# Recognizing a tyrosine and its surroundings on acyl carrier protein

A tyrosine on a helix, flanked by acidic and nonpolar side chains, marked the site where a nanobody was modelled against acyl carrier protein from the Burkholderia cepacia complex. Every structure and every effect on binding described here was computed rather than measured.

Target sequence: MQPVTDHEPADQTRTALEGQIITALAGILDCDAETLSPIGRFDELGLDSLTSFRFAARLEEQLGTAIDVEWLYDYPTPGDLAAFLCTQC

Starting nanobody: EVQLVESGGGLVEAGGSLRLSCVASGLTSGIAAMAWFRQVPGQEREFVSHIRTIGGGTYYADSVKGRFTISRDNAKNAMYLQMNELKPDDTAVYYCAAADRFGRDYYNPEVYDFWGQGTQVTVSS

Folding the sequences together gives this model.
């Protein structure tokens, strides 16, 4: 499935997804979203097995689409994950 | 700090089966992947299989695909390697390894920070 960007550039869609990922991440880590970076690695922020599943579930709720927790292995930063999610639209 | 202890090695005839176990202890909540490597004296460690501890994805070297099965028991912090249809070429010391970073390169031994002492598997012809 190709992303559709007829009225919105891919960078704007990707940036919106980054923001949603960072918001979910901040909620799970109980920190201020402004302290998080789209190039910061999830493992360096201390996501473990439990918090990774909670993060995926929170993001699934926010986006209304299934989120595979194993994507954290292939897309280990909010920027990487957002770019991938943009291709799934 | 993580400690890994392998068991289950031994002597088996070609065509036979063995099941290896690796029990992890210590600060195990941060482990992102666990793996089996094997080594013949005088050679570098060879990737056999890995499992992602989050989500459970499994991956195998071509030489063992279809014959070996990796699995994990989260409650026991244990990883297993079921080895079927064993061949003399499978003879090696088998090592359990664990990594605490997300990534794609778990076939590479350098990404693993924790290693067991190894267990000998010998397959007679």
């Amino acid at each position: 499935m190709q992303p559709v960007t007829d009225h919105e550039p891919a960078d704007q869609t990707r940036t919106a997804l980054e923001g949603q990922i960072i918001t979910a991440l901040a909620g799970i880590l109980d920190c201020d979203a402004e302290t998080l970076s789209p190039i910061g690695r999830f493992d360096e922020l201390g996501l473990d097995s439990l918090t990774s599943f909670r993060f995926a579930a929170r993001l699934e709720e926010q986006l209304g689409t299934a989120i595979d927790v194993e994507w954290l292995y292939d897309y280990p930063t909010p920027g990487d994950l957002a770019a991938f999610l943009c291709t799934q639209c | 700090e993580v400690q890994l202890v392998e068991s289950g090695g031994g002597l088996v005839e070609a065509g036979g089966s063995l099941r290896l176990s690796c029990v992890a202890s210590g600060l195990t909540s941060g482990i992102a992947a666990m793996a089996w490597f094997r080594q013949v004296p005088g050679q570098e460690r060879e990737f056999v299989s890995h499992i992602r501890t989050i989500g459970g994805g499994t991956y195998y070297a071509d030489s063992v695909k279809g014959r070996f099965t990796i699995s994990r028991d989260n409650a026991k912090n244990a990883m297993y390697l079921q080895m079927n249809e064993l061949k003399p070429d499978d003879t090696a010391v088998y090592y359990c390894a664990a990594a605490d970073r997300f990534g794609r390169d778990y076939y590479n031994p350098e990404v693993y920070d924790f290693w067991g002492q190894g267990t000998q598997v010998t397959v007679s012809s």

Numbering ran sequentially along each chain, without an antibody scheme. The tyrosine, target Y73, initially touched all three binding loops: A32 in CDR1, R52, T53 and I54 in CDR2, and F102 and Y106 in CDR3. Every mutation was made in the binder, starting from the best design so far, called the baseline.

## CDR2 and CDR3 around the tyrosine

The first design, T53V, replaced a threonine that made a backbone hydrogen bond with target Y73. Predicted binding was essentially unchanged, and the starting design remained the baseline. Valine, similar in shape but without a hydroxyl, only grazed Y73, suggesting that the bond contributed little.

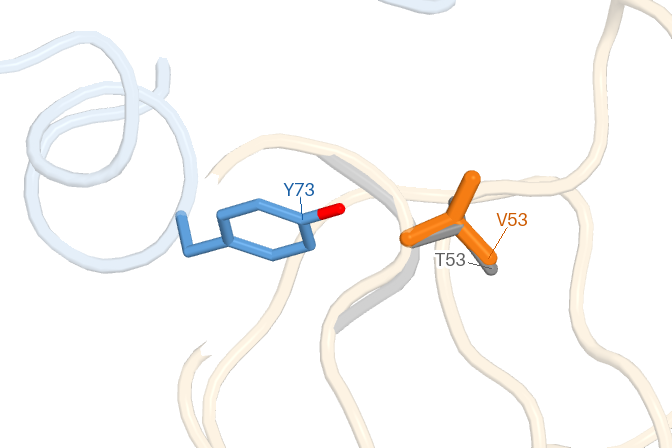
T53V beside target Y73, with the old side chain in gray, the new one in orange and the target in blue. Throughout, dashed lines are the polar contacts of just the one model drawn; a bond that most other predictions lack is treated as absent in the text.

I54L, G55Y and R104Y came together. Binder I54 had rested against target S49, S52, F53, V69 and Y73, G55 had brushed V69 and E70, and R104 had formed a salt bridge with D74. The variant was predicted to lose affinity and was dropped. It had no reliable placement, so contacts could not assign the blame.

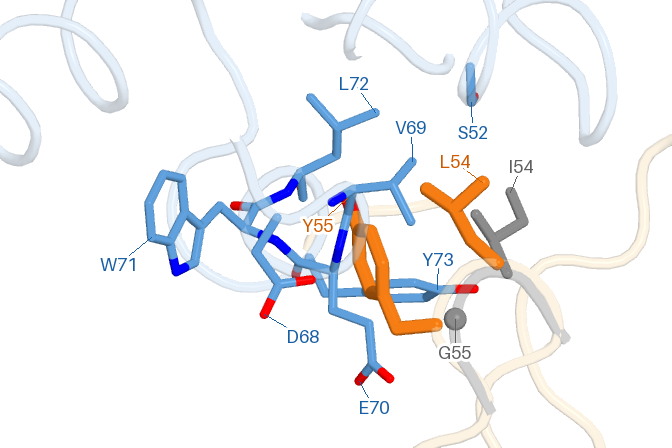
I54L and G55Y near target S52, V69, E70 and Y73.

R101K altered a CDR3 arginine that paired with target E44 but also lay against the like-charged R41. The result was a large predicted improvement, and it became the baseline. Lysine settled against target D43 and D48. Elsewhere, binder D100 gained a backbone hydrogen bond with target S49, I54 reached E70, and R52 lost its bridge to E70. Moving a positive charge toward acidic neighbors plausibly helped, although the wider rearrangement may also have contributed.

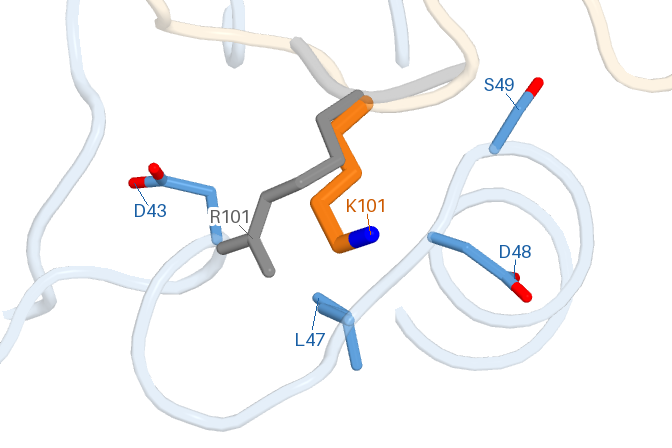
R101K with target D43, L47, D48 and S49.

Y106P removed a CDR3 ring that leaned on target Y73. Computed binding weakened sharply, and the mutation was discarded. No dependable complex emerged; proline may have both sacrificed aromatic packing and distorted the loop.

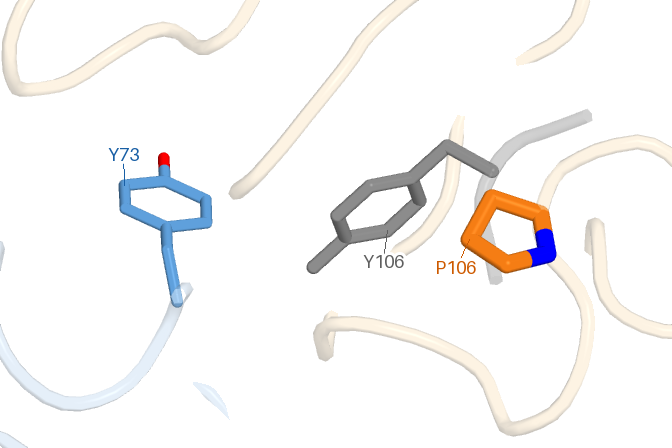
Y106P beside target Y73.

R52K changed the CDR2 arginine that lay against target Y73 and bridged to D74. This variant was expected to lose much of its affinity and was set aside. Its position on the target was uncertain, but conserving the charge was evidently insufficient with these neighboring residues.

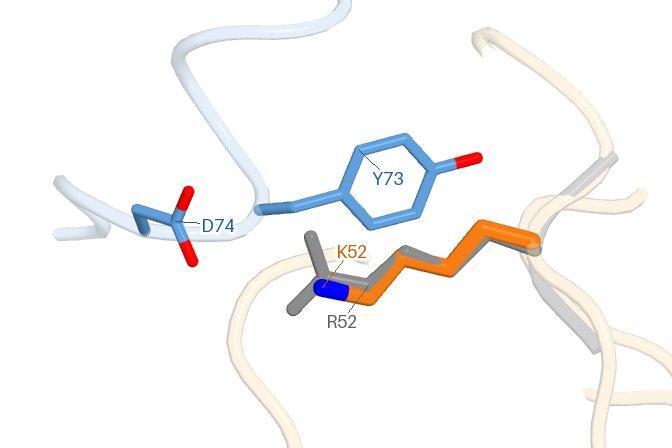
R52K with target Y73 and D74.

## The CDR3 tip and its neighbors

G30R, F102L and G103S were combined next. In the baseline, binder G30 skimmed target S49 and L50, F102 nestled among S49, S52, V69, L72 and Y73, and the G103 backbone bonded to R41 and L72. The prediction was a large regression, so none was kept. The binder shifted: R30 bonded to the backbone of target D43, L102 lay against D43, L72, Y73 and P76, and S103 scarcely reached Y73. Losing the ring's fit may have mattered, but the effects were not separable.

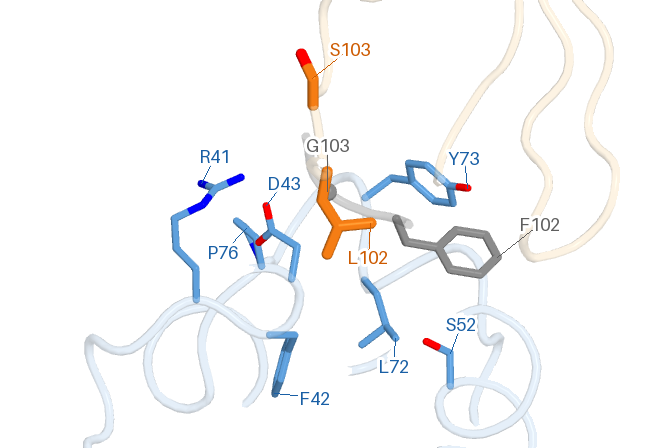
F102L and G103S among target R41, D43, L72, Y73 and P76.

F102M changed that same nestled phenylalanine alone. Modelled binding weakened relative to the baseline, which stood. Methionine retained most of the ring's partners, lost target V69, and added D48 and a backbone bond to L47. Backbone bonding to target S49 passed from binder D100 to CDR1. A flexible chain probably filled the space less well than a flat ring.

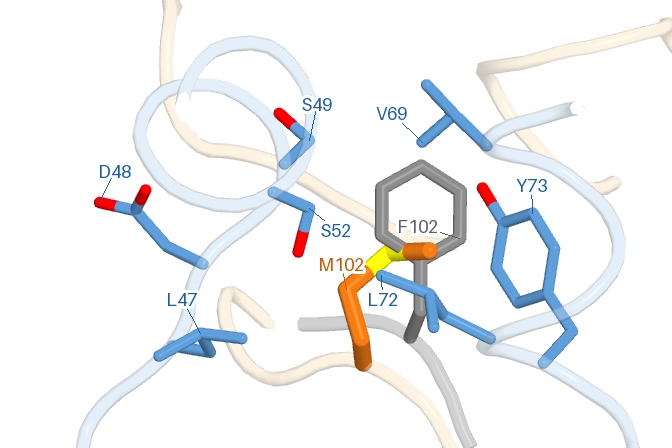
F102M among target L47, D48, S49, S52, V69, L72 and Y73.

R104K replaced an arginine that by now formed a salt bridge with target D43. The variant was predicted to lose affinity heavily and was rejected. Lysine found no lasting partner and the binder moved, separating its D100 and F102 from target S49. Arginine's broad charged group may have steadied this particular arrangement.

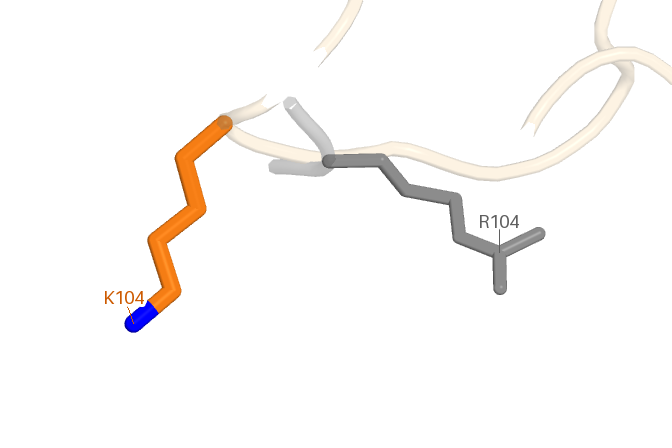
R104K, with no target residue near enough to be drawn.

## Loop contacts along the target's helices

R52V, I54N and G55T reworked CDR2, where R52 met target Y73 and D74, I54 met E70 and Y73, and G55 lightly touched E70. This was a steep computed regression and went no further. No credible docking remained, perhaps because a salt bridge and nonpolar cover for Y73 were removed together.

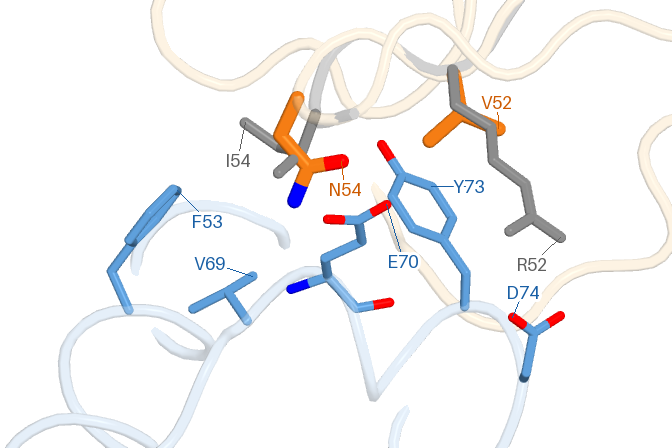
I54N and R52V near target F53, V69, E70, Y73 and D74.

G30R and F102K put positive charges at the glycine bordering target S49 and L50 and at the ring beside target V69, L72 and Y73. Predicted binding fell far below the baseline, and both were dropped. The complex was poorly defined. Burying lysine among nonpolar groups would be costly, although G30R could have shared the blame.

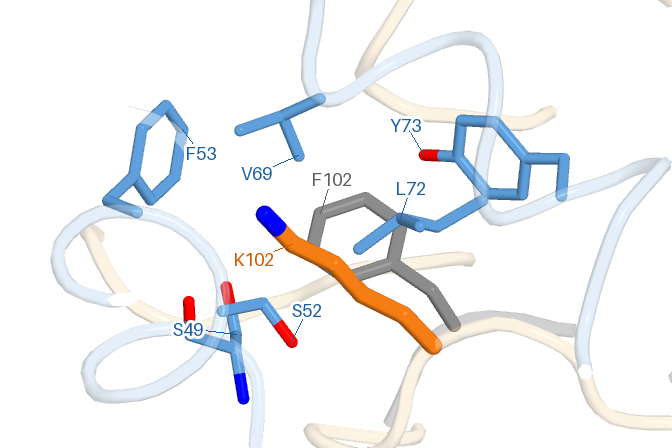
F102K among target S49, S52, V69, L72 and Y73.

F102Y added only a hydroxyl to the ring lodged between target S52, V69 and L72. The variant suffered a large loss of predicted affinity, so phenylalanine stayed. With no trustworthy structure to inspect, one possible reading was that the hydroxyl lacked room or a bonding partner.

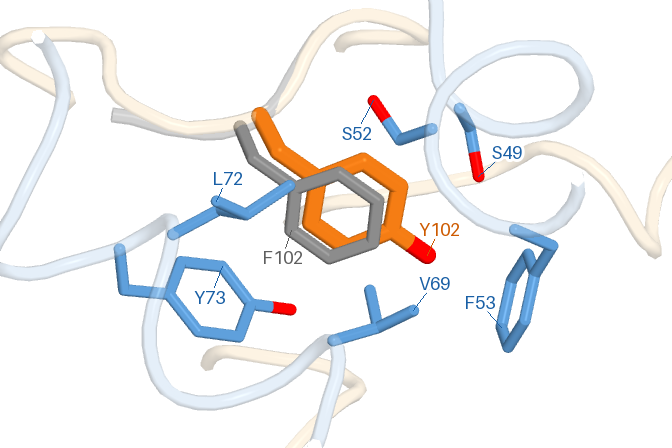
F102Y with target S52, F53, V69, L72 and Y73.

G103Y and R104A replaced the glycine bonded to target R41 and L72 and the arginine paired with target D43. The modelled outcome was a severe regression, leaving the baseline in place. The binder could not be positioned reliably; added bulk, the missing salt bridge or both might have been responsible.

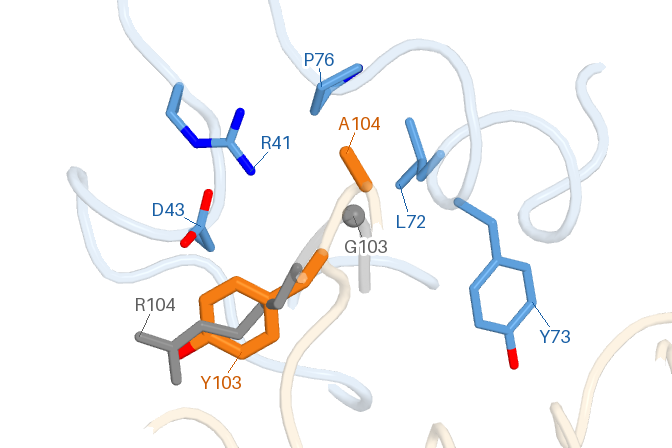
G103Y and R104A near target R41, D43, L72 and Y73.

I54P and F102P changed two side chains touching target Y73, the first also against E70 and the second against V69 and L72. Computed binding weakened greatly, and neither was retained. No clear binding geometry was found. Prolines would reduce the packing surface and constrain both loops, which probably explained the loss.

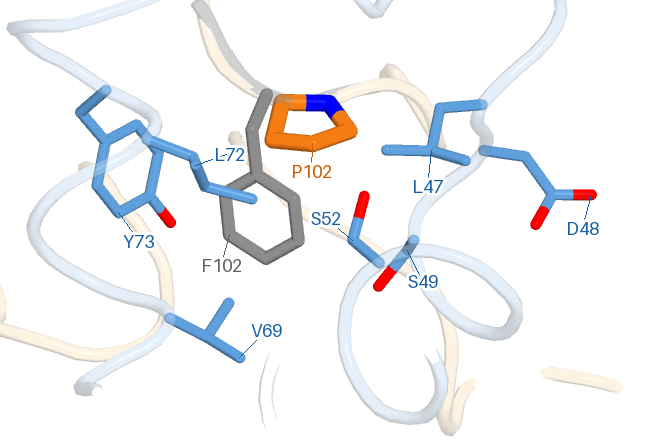
F102P with target S49, S52, V69, L72 and Y73.

S29N, T53S and F102A spanned all three loops. Binder S29 had grazed target S49 and L50, T53 had a backbone bond with Y73, and F102 occupied its patch beside L72. The variant was predicted to bind far less tightly and was abandoned. Its placement was unresolved. Removing the ring was the likeliest cause, given the single mutations there, but it was not isolated.

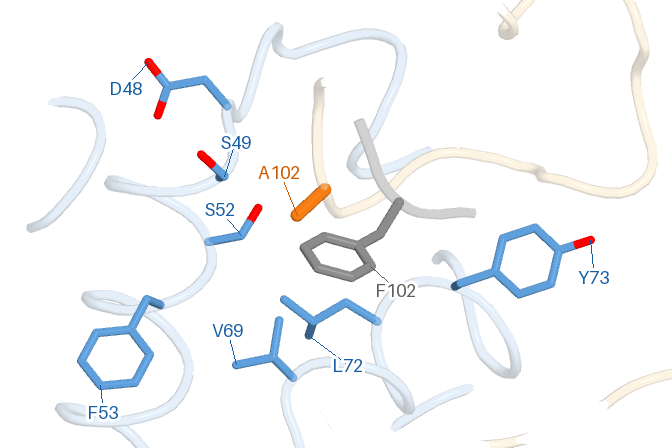
F102A among target S49, S52, F53, V69, L72 and Y73.

## CDR1, CDR2 and the acidic rim

A32Y, R52K and G103L were introduced together. Binder A32 had made a backbone bond with target Y73, R52 had contacted Y73 and D74, and G103 had bonded to R41 and L72. The design was a predicted improvement and became the baseline.

In a shifted pose, binder Y32 kept the bond to target Y73, packed against D43, L47 and Y73, and hydrogen-bonded to the L47 backbone. Binder K52 bridged to target E70 while touching Y73, L103 made only glancing contact, and I54 regained target S49, S52 and V69. The new ring offered an appealing explanation, though no mutation could be credited alone. Since R52K had fared badly by itself, its effect appeared to depend on its companions.

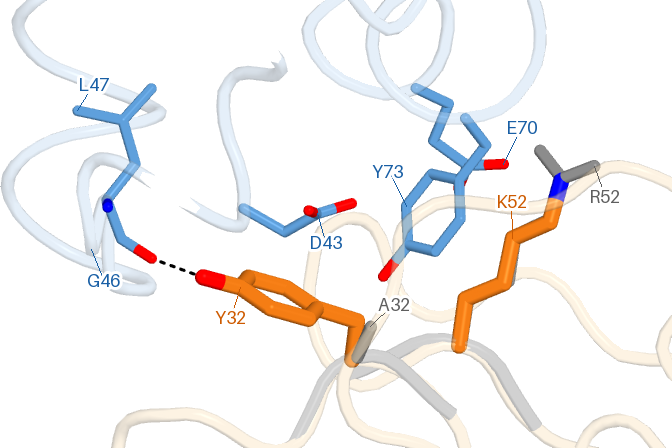
A32Y and R52K with target D43, G46, L47, E70 and Y73.

G57S and R104S followed. The binder's G57 backbone bonded to target E70, while R104 had returned to a salt bridge with target D74. Predicted binding improved, and both mutations entered the baseline. S57 kept the backbone bond and added a side-chain hydrogen bond to E70, whereas S104 hardly met Y73 and D74. A hydroxyl suits a carboxylate, and the salt bridge seemed dispensable in this pose, but either mutation could have supplied the gain.

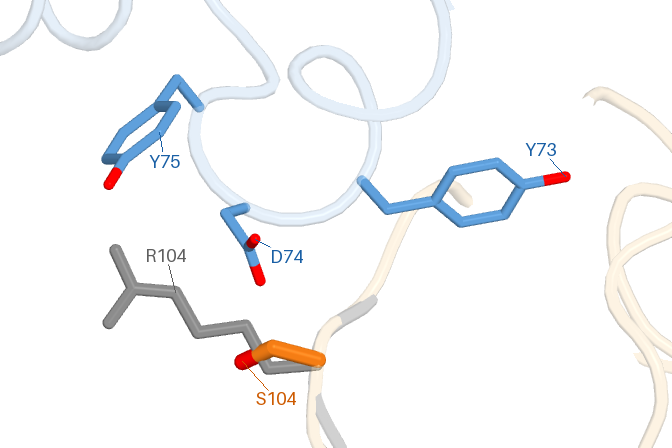
R104S beside target Y73, D74 and Y75.

Y32V and I54H replaced the tyrosine spanning target D43, L47 and Y73 and the isoleucine against target S49, S52, V69 and Y73. The variant lost a great deal of predicted affinity and was not kept. No convincing complex formed, possibly because a shorter residue and a more polar one undermined packing around Y73.

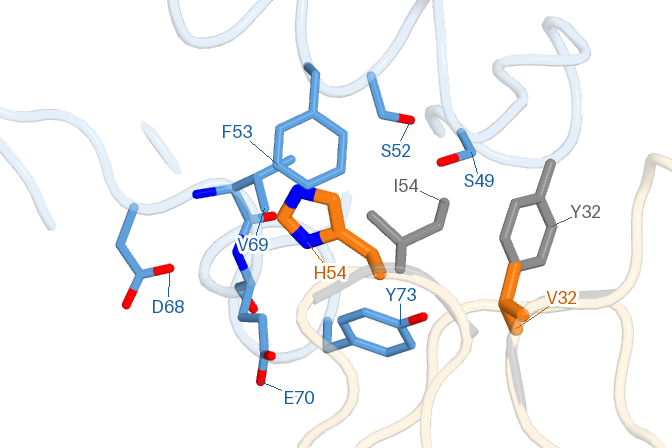
I54H and Y32V near target S49, S52, V69 and Y73.

G55Y placed a large ring where glycine had just skirted target F53, V69 and E70. It was a major predicted regression, and glycine was retained. The binder adopted a different pose, with Y55 against target I22, A33 and E34 and bonded to the L36 backbone. The original arrangement probably could not accommodate tyrosine there.

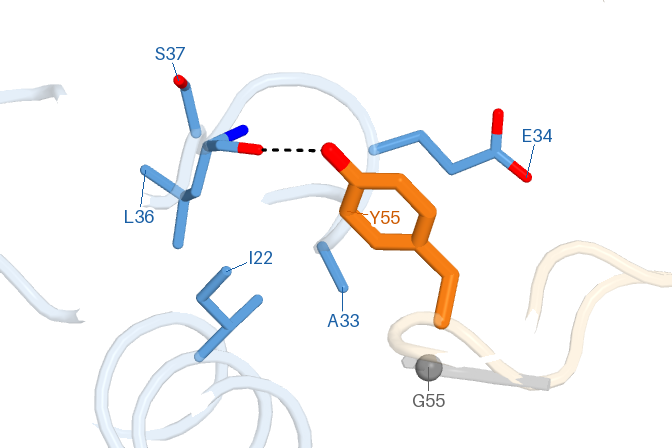
G55Y with target I22, A33, E34, L36 and S37.

## The assembled interface

The best design carried A32Y, R52K, G57S, R101K, G103L and R104S. It was predicted to bind far better than the starting nanobody, with a confidently modelled interface.

Final nanobody: EVQLVESGGGLVEAGGSLRLSCVASGLTSGIYAMAWFRQVPGQEREFVSHIKTIGGSTYYADSVKGRFTISRDNAKNAMYLQMNELKPDDTAVYYCAAADKFLSDYYNPEVYDFWGQGTQVTVSS

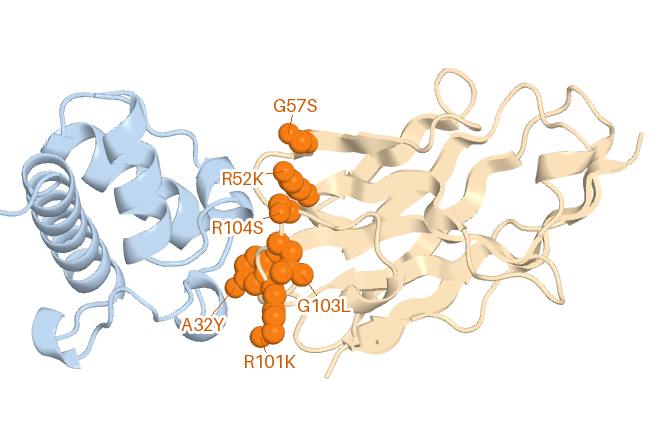
The final complex, with the target in pale blue, the binder in pale orange and side chains that differ from the start as orange spheres.

The predictions favored surrounding target Y73 with aromatic and nonpolar groups. Binder Y32 also reached target D43 and L47, I54 covered S49, S52 and V69, and Y106 rested on Y73 itself. Phenylalanine at binder position 102, finally against target F42, D43, L72 and Y73, was preferred to both methionine and tyrosine. Around this core, the favored design met target E70 with the charge of K52, the backbone of G56 and the small polar S57, and placed K101 against target D43, though still near the like-charged R41.

The predictions disfavored proline at binder position 106, a bulky ring at 55, and every design that replaced I54 or F102, although I54 was never changed alone. Preferences at 52, 103 and 104 appeared to depend on the accompanying mutations and the pose, so those positions were best judged together with the packing around the target's tyrosine.